The target was prefoldin subunit 6 from Pneumocystis.

Target sequence: MSLESKLEKKLNSQLQENKLVQKEFSILENEAVIYKLTGPVLVKQEKSEAILNVEKRLEYIETEIKRLETQIKKHNKTLEEQKLDITKLQNQL

Starting nanobody sequence: QVQLQESGGGLVQAGGSLRLSCAASGGTSSIIYMAWFRQAPGKAREFAAGIFARYGTTDYEDSVKGRFTISRDNAKNTMYLQMNSLKPEDTAVYYCAALVTLPPGGYVRIDSWNYWGKGTQVTVSS

Folding the sequences together gives this model.
């Protein structure tokens, strides 16, 4: 498994986790108190800020996945072209 | 599966001290984080102090920092809250809570805490 494939798998896992958080936030009562567990520390979060931060994180992750998929396609095209070139050289010998 | 029982509440004069205990029983090996919450009359239940079960790292709400000390006795499965320099504003029902499942993204809400004690009253008179 290439480094690019490992990174894409990690990003997709993070995407699914953050989508779950967003779904849970959508059913919260207005008075709900949210904390963020950052390492061993609980930090109180304002609900609207927490919702916005998850949205921004989802946008970032989706953009990075699209960028990575484009690079994988480009890399695979280059590899196929190199394989064809090598085959042509081998056939001339 | 986890049961939590608080003790040690009572009436105390301002400037005094009180030590709360929370005895945990049942499937205590699954506990990730233990905390004390408090609920003053007419107010929401709020985090006061917590302790990370594996590493013993502690955290405190700003209004109690320097006055309250959370600790844990692993042999007795008991968490403690030492409350010093008590103020009338510390009057509340104090709840012990345990977290056994890490919520997605690390966002912890009041309903994320899997187990709660019944609470113990702390009253600080002037």
């Amino acid at each position: 498994m290439s480094l690019e494939s490992k990174l894409e798998k990690k990003l997709n896992s993070q995407l699914q986790e953050n989508k779950l958080v967003q779904k849970e936030f959508s059913i919260l009562e207005n008075e709900a108190v949210i904390y963020k567990l950052t390492g061993p520390v609980l930090v109180k979060q304002e609900k609207s800020e927490a919702i916005l931060n998850v949205e921004k994180r989802l946008e970032y992750i989706e953009t990075e996945i699209k960028r990575l998929e484009t690079q994988i396609k480009k890399h695979n095209k280059t590899l196929e072209e190199q394989k064809l070139d090598i085959t042509k050289l081998q056939n001339q010998l | 599966q986890v049961q939590l029982q608080e003790s040690g509440g009572g009436l105390v004069q301002a400037g005094g001290s009180l030590r709360l205990s929370c005895a945990a029983s049942g499937g205590t090996s699954s506990i990730i984080y233990m905390a004390w919450f408090r609920q003053a009359p007419g107010k929401a239940r709020e985090f006061a102090a917590g302790i990370f079960a594996r590493y013993g790292t502690t955290d405190y709400e700003d209004s109690v920092k320097g006055r309250f000390t959370i600790s844990r006795d692993n042999a007795k499965n008991t968490m403690y809250l030492q409350m010093n320099s008590l103020k009338p504003e510390d009057t509340a029902v104090y709840y012990c809570a345990a977290l056994v499942t890490l919520p997605p993204g690390g966002y912890v809400r009041i309903d994320s805490w899997n187990y709660w004690g019944k609470g113990t009253q702390v009253t600080v008179s002037s």

Nothing here was measured: every structure and outcome is a computed prediction.

With G106V in the binder's CDR3 loop, the predicted hold on the target loosened sharply. G106 had made a backbone-to-backbone hydrogen bond with L37, on a strand of the target, and the valine design could not be placed with confidence. Glycine takes little room and allows backbone angles that other residues resist, and either property may have mattered here.

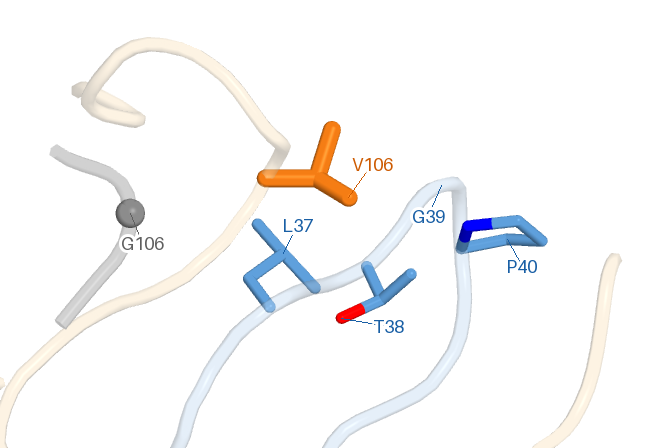
G106V laid onto the earlier design's pose, with the old residue in gray, the new side chain in orange and target residues L37, T38, G39 and P40 in blue. Throughout, dashed lines are the polar contacts of just the one model drawn; the description keeps to bonds found in a majority of the models.

G105Y, placed in the starting design, shifted predicted binding unfavorably. The backbone of G105 had hydrogen-bonded to the target's E17 and K36, whereas the tyrosine design had no reliable pose. A bulky ring may have made it harder for the loop to bring its backbone up to those partners.

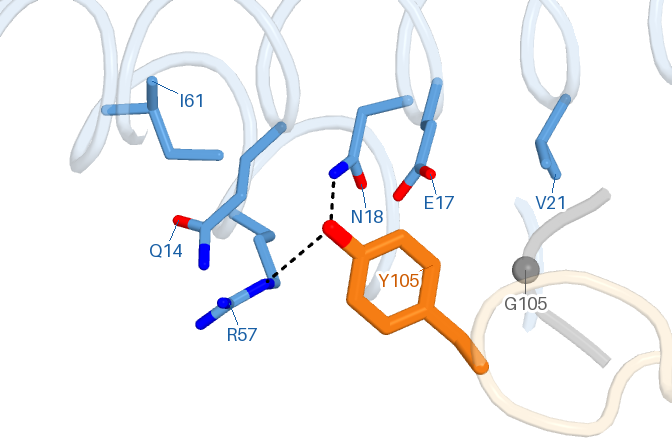
G105Y beside target residues Q14, E17, N18 and V21.

When the binder took on Y107I, the result was a large predicted loss of binding. This CDR3 tyrosine had nestled among the target's V21, F25, I34, K36 and V54, where helices meet a strand. Isoleucine left the binding mode uncertain, suggesting that a shorter, branched side chain could not replace the broad ring, however hydrophobic it was.

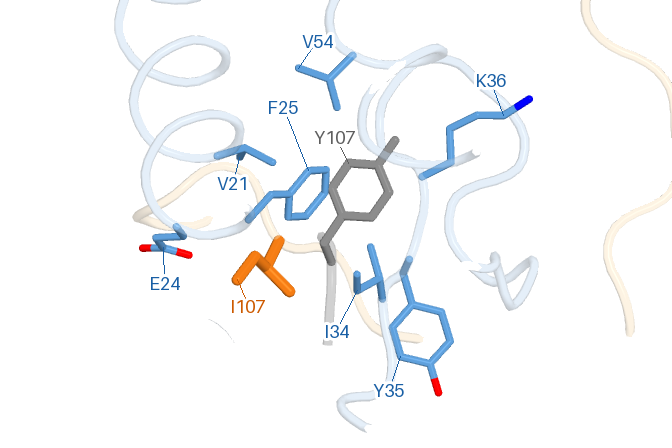
Y107I among target residues V21, F25, I34, K36 and V54.

Next came the R109T design, whose computed binding was stronger than that of the starting sequence. In CDR3, R109 had formed a salt bridge with the target's E24 and rested against its L28 and I34. Threonine gave up the bridge but kept both hydrophobic contacts. Exposed salt bridges often earn little once the cost of shedding water and fixing a long side chain is paid, which may explain why a compact residue did better. This design became the incumbent, the one to build on and beat.

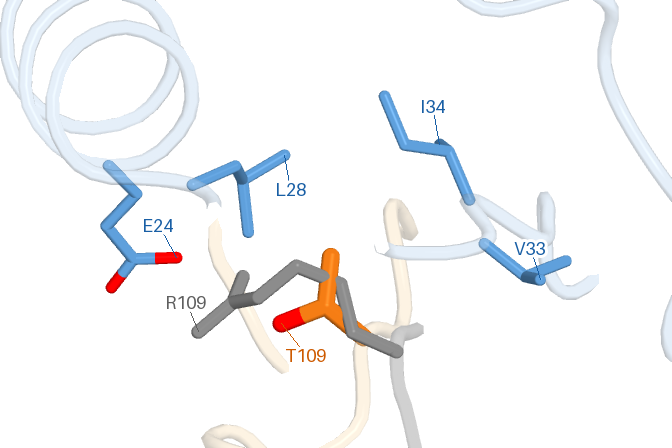
R109T with target residues E24, L28, V33 and I34.

After V108M, predicted binding was worse than the incumbent's. This CDR3 position kept its backbone hydrogen bond with the target's Y35, but its side chain moved from target L42 to L37. Nearby, binder P104 traded target L20 for E17 and V21, and binder G105 lost its bond to E17. The longer methionine seemed to nudge the loop, and it also lacks valine's strong preference for an extended backbone.

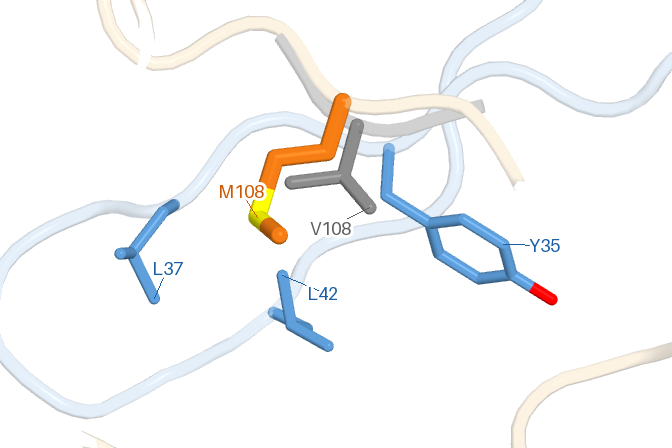
V108M with target residues Y35, L37 and L42.

With T57V and T109E both present, the binder's modelled grip weakened greatly. T57 in CDR2 had touched the target's P40, and T109 in CDR3 had touched its L28 and I34; the double mutant found no convincing pose. Valine removed a hydroxyl, while glutamate added length and a negative charge near target E24. Either could have contributed, and this design could not separate them.

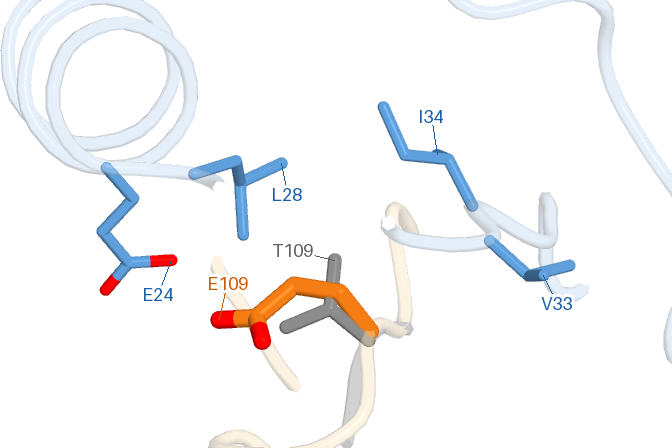
T109E near target residues E24, L28, V33 and I34.

Putting G105F into the incumbent moved predicted binding downward. Where glycine's backbone had bonded to the target's E17 and K36, phenylalanine lay against target E17, N18 and R57. Its neighbors shifted too: binder P104 left target L20 for E17 and V21, and binder Y107 exchanged target V21 for A50. A greasy ring on a polar patch was apparently poor payment for those hydrogen bonds, in keeping with the tyrosine result.

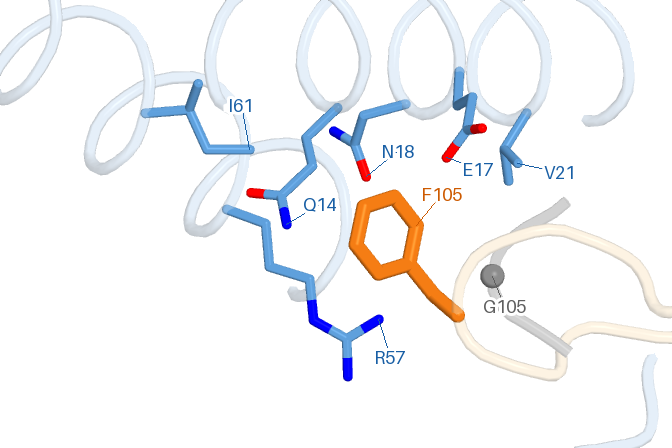
G105F beside target residues E17, N18, V21 and R57.

Giving the binder P104V led to a predicted loss of binding. The CDR3 proline had leaned on L20 in a target helix, while valine sat against E17 and V21 instead. Binder Y107 picked up target A50, but binder G105 lost its backbone bonds to target E17 and K36. Valine may have reshaped this turn at its neighbor's expense.

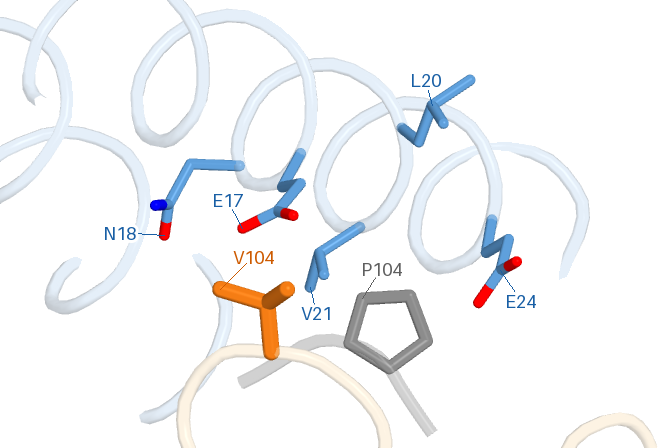
P104V with target residues E17, L20 and V21.

For the Y107S design, computed binding was far weaker than the incumbent's. The tyrosine had been in contact with the target's V21, F25, K36 and V54, and with serine no trustworthy complex emerged. Serine offers a hydroxyl but almost no packing surface. Together with the isoleucine result, this suggested that the site needed something of tyrosine's size and shape.

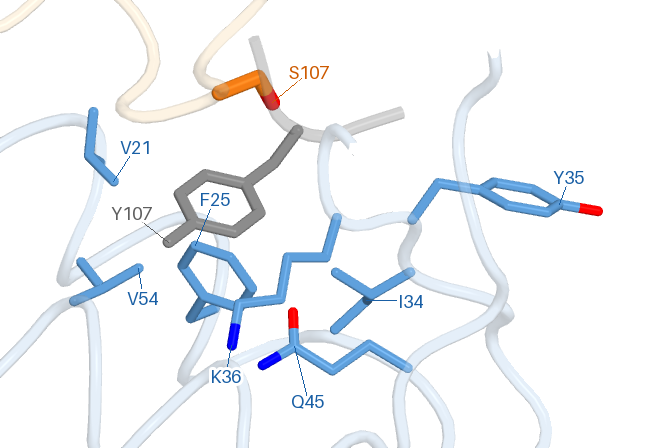
Y107S among target residues V21, F25, K36 and V54.

Binding after P104V and G106V together was predicted to be much worse than the incumbent's. Binder P104 had touched target L20, and binder G106 had paired with the backbone of target L37, but the new design's placement was too uncertain to assign contacts. Each mutation had already hurt alone, and there was no sign that one compensated for the other.

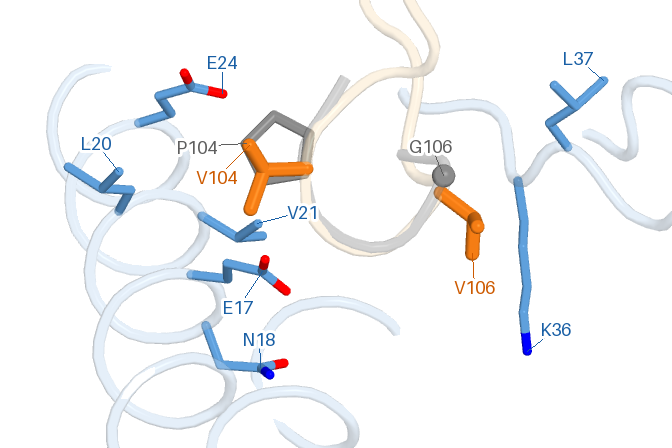
P104V and G106V with target residues E17, L20, V21, K36 and L37.

Once L102E was in place, the binder's predicted hold tightened. The CDR3 leucine had only grazed the target's L37, and glutamate made no lasting contact at all. Elsewhere, binder T57 gained a hydrogen bond to the backbone of target P40, binder D59 settled against target L42, and binder E61 formed a salt bridge with target K44. Meanwhile binder G105 lost its bond to target K36, and binder T109 let go of target I34.

Glutamate may have suited a position with little to bury against the target, though the contacts gave no direct explanation for the gain. L102E joined R109T in the incumbent.

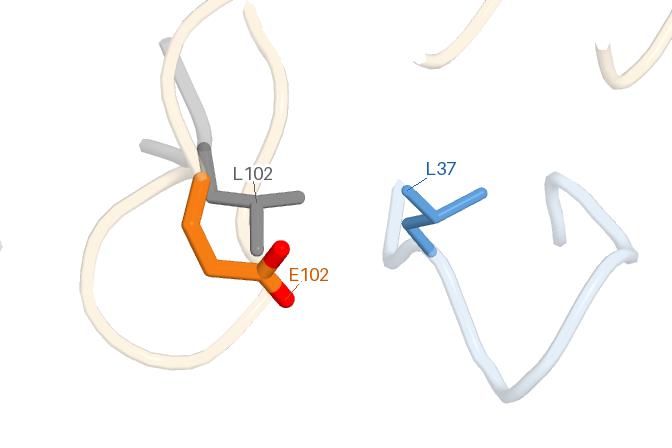
L102E near target residue L37.

P103F and Y107F, added together to the incumbent's CDR3, lowered predicted binding steeply. The proline had rested on target L37 and the tyrosine on target V21, F25, K36 and V54; afterward, no dependable pose was found. It would be tempting to conclude that the tyrosine's hydroxyl was essential, but swapping a rigid proline for a large aromatic could equally have disrupted the loop.

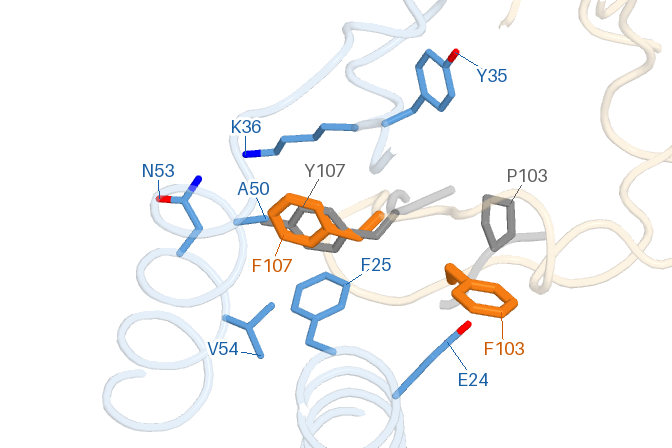
Y107F and P103F with target residues F25, Y35, K36, A50 and V54.

When the binder acquired Y33F in CDR1 and F52Q in CDR2, the predicted result was weaker binding. F33 kept the tyrosine's contacts with target L37 and L42 and added P40, while Q52 still touched P40 as phenylalanine had. Binder Y107 also gained target I34. However, binder T57 and D59 lost their hydrogen bonds to the target backbone at P40 and L42, and D59 came away from target V41. Those losses may have outweighed the extra packing, though neither mutation could be blamed individually.

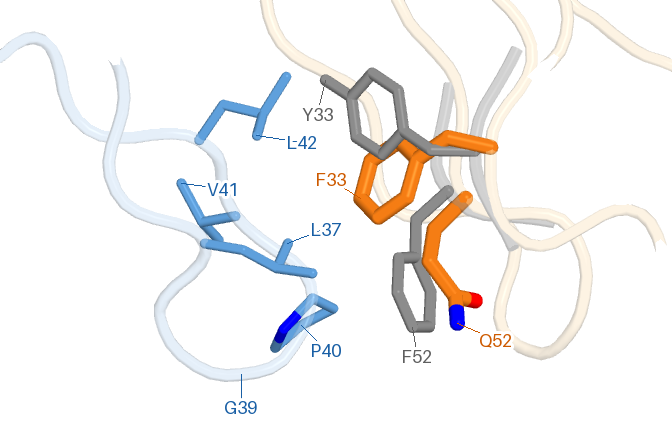
Y33F and F52Q with target residues L37, P40, V41 and L42.

The next design paired P104R with D111N, both in CDR3, and its modelled binding was stronger than the incumbent's. R104 kept proline's contact with target L20, which valine had lost, and also reached target E17. D111 had had no stable partner on the target, whereas N111 lay against E24 and hydrogen-bonded to it. The binder's F52, Y55 and Y107 gained contacts with the target's L37, P40 and I34, respectively.

Both mutations made the loop more positive beside an acidic helix face, a plausible reason for the gain, although neither was tested alone. Both were carried forward in the new incumbent.

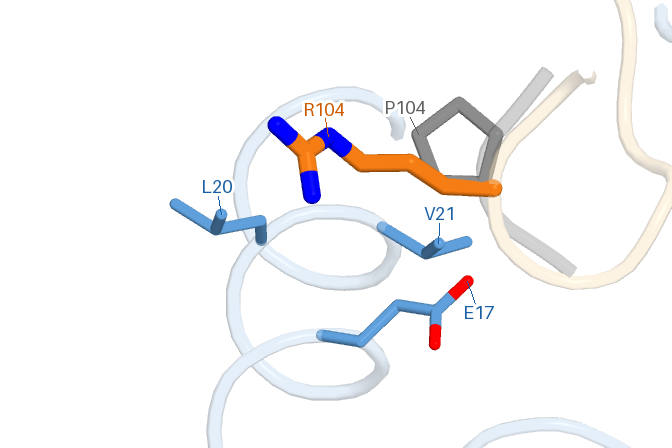
P104R beside target residues E17, L20 and V21.

Following G106W, computed binding fell far below the incumbent's. Tryptophan preserved glycine's backbone bond with target L37 and even added packing against that residue. Yet binder Y33 and F52 both lost touch with L37, and binder T57 lost its bond to target P40. Making room for a side chain here appeared to disturb the other binding loops.

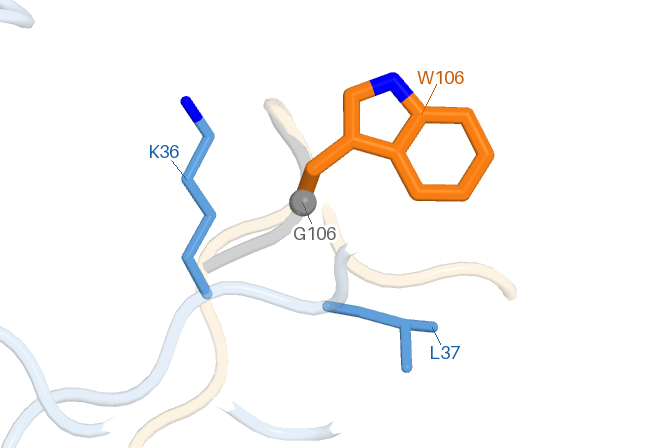
G106W with target residues K36 and L37.

With G106T, the binder's expected hold slackened greatly. The backbone bond to target L37 survived, but binder F52 lost L37 and binder Y55 lost target P40. Binder T57 touched P40 without its hydrogen bond, and binder T109 gained packing against target E24. Valine, tryptophan and threonine had all fared badly despite their different chemistry, which pointed to a need for glycine's small size or backbone freedom.

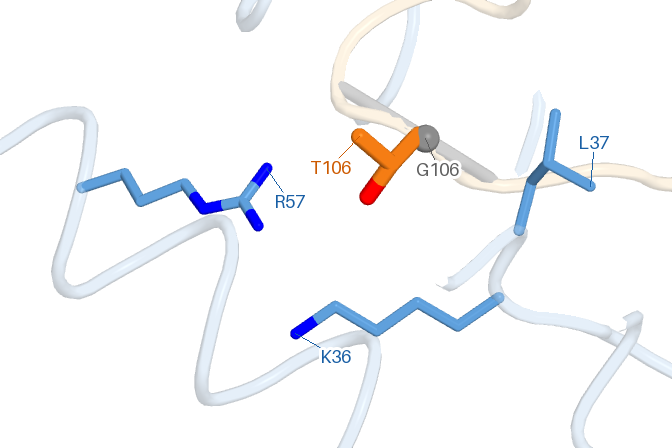
G106T with target residues K36, L37 and R57.

T109D, introduced into the incumbent, left predicted binding about where it was. By this stage the threonine was hydrogen-bonding to target E24 and touching target F25 and L28. Aspartate lay against E24 and L28, bringing like charges close, and binder N111 lost its packing on E24. The contacts did not explain why this cost so little, but the result cautioned against blaming charge alone for the earlier T57V and T109E design. The incumbent kept its threonine.

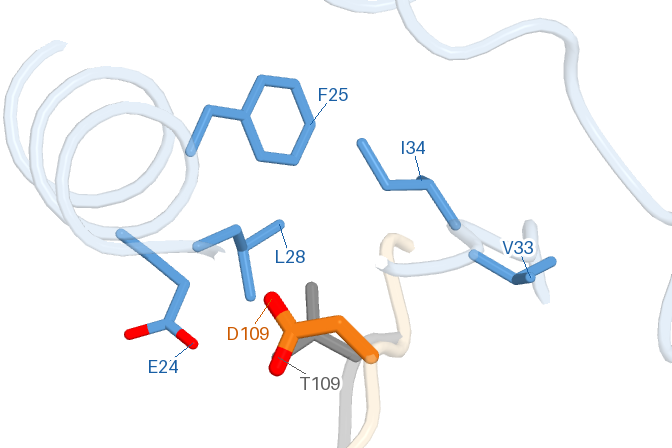
T109D with target residues E24, F25 and L28.

The best design overall carried L102E, P104R, R109T and D111N. It was predicted to bind far better than the starting nanobody, with a confidently modelled interface.

Final sequence: QVQLQESGGGLVQAGGSLRLSCAASGGTSSIIYMAWFRQAPGKAREFAAGIFARYGTTDYEDSVKGRFTISRDNAKNTMYLQMNSLKPEDTAVYYCAALVTEPRGGYVTINSWNYWGKGTQVTVSS

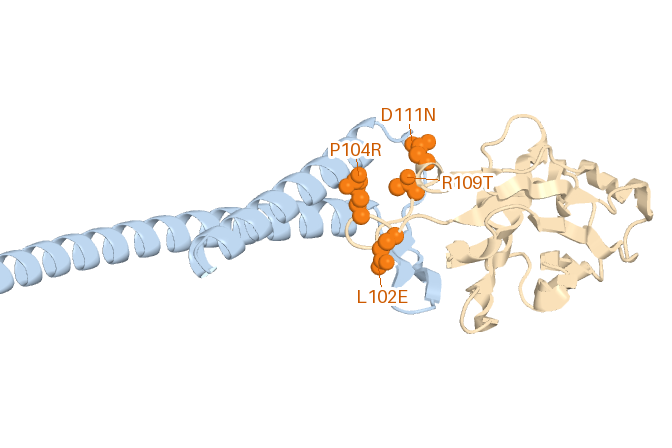
The whole final complex, with the target in pale blue, the binder in pale orange and the side chains that differ from the start as orange spheres.

Against this target, the predictions favored a CDR3 that paired its backbone with the target strand at Y35 and L37, using binder V108 and G106, and laid Y107 into the patch formed by target V21, F25, I34, K36 and V54. Glycine was preferred at binder positions 105 and 106, and valine over methionine at 108. Around target L37, P40 and L42, the best model used aromatic packing from binder Y33, F47, F52 and Y55, supported by hydrogen bonds from binder T57 and D59 to the target backbone.

The room for predicted improvement lay on the flanks of that CDR3 core: a short polar residue at binder position 109, glutamate in place of leucine at 102, and the combination of R104 and N111 facing the target's acidic E17 and E24. The changes to avoid were added bulk at either glycine, valine at 104, a smaller nonaromatic residue in place of Y107, and new packing that came at the price of backbone hydrogen bonds.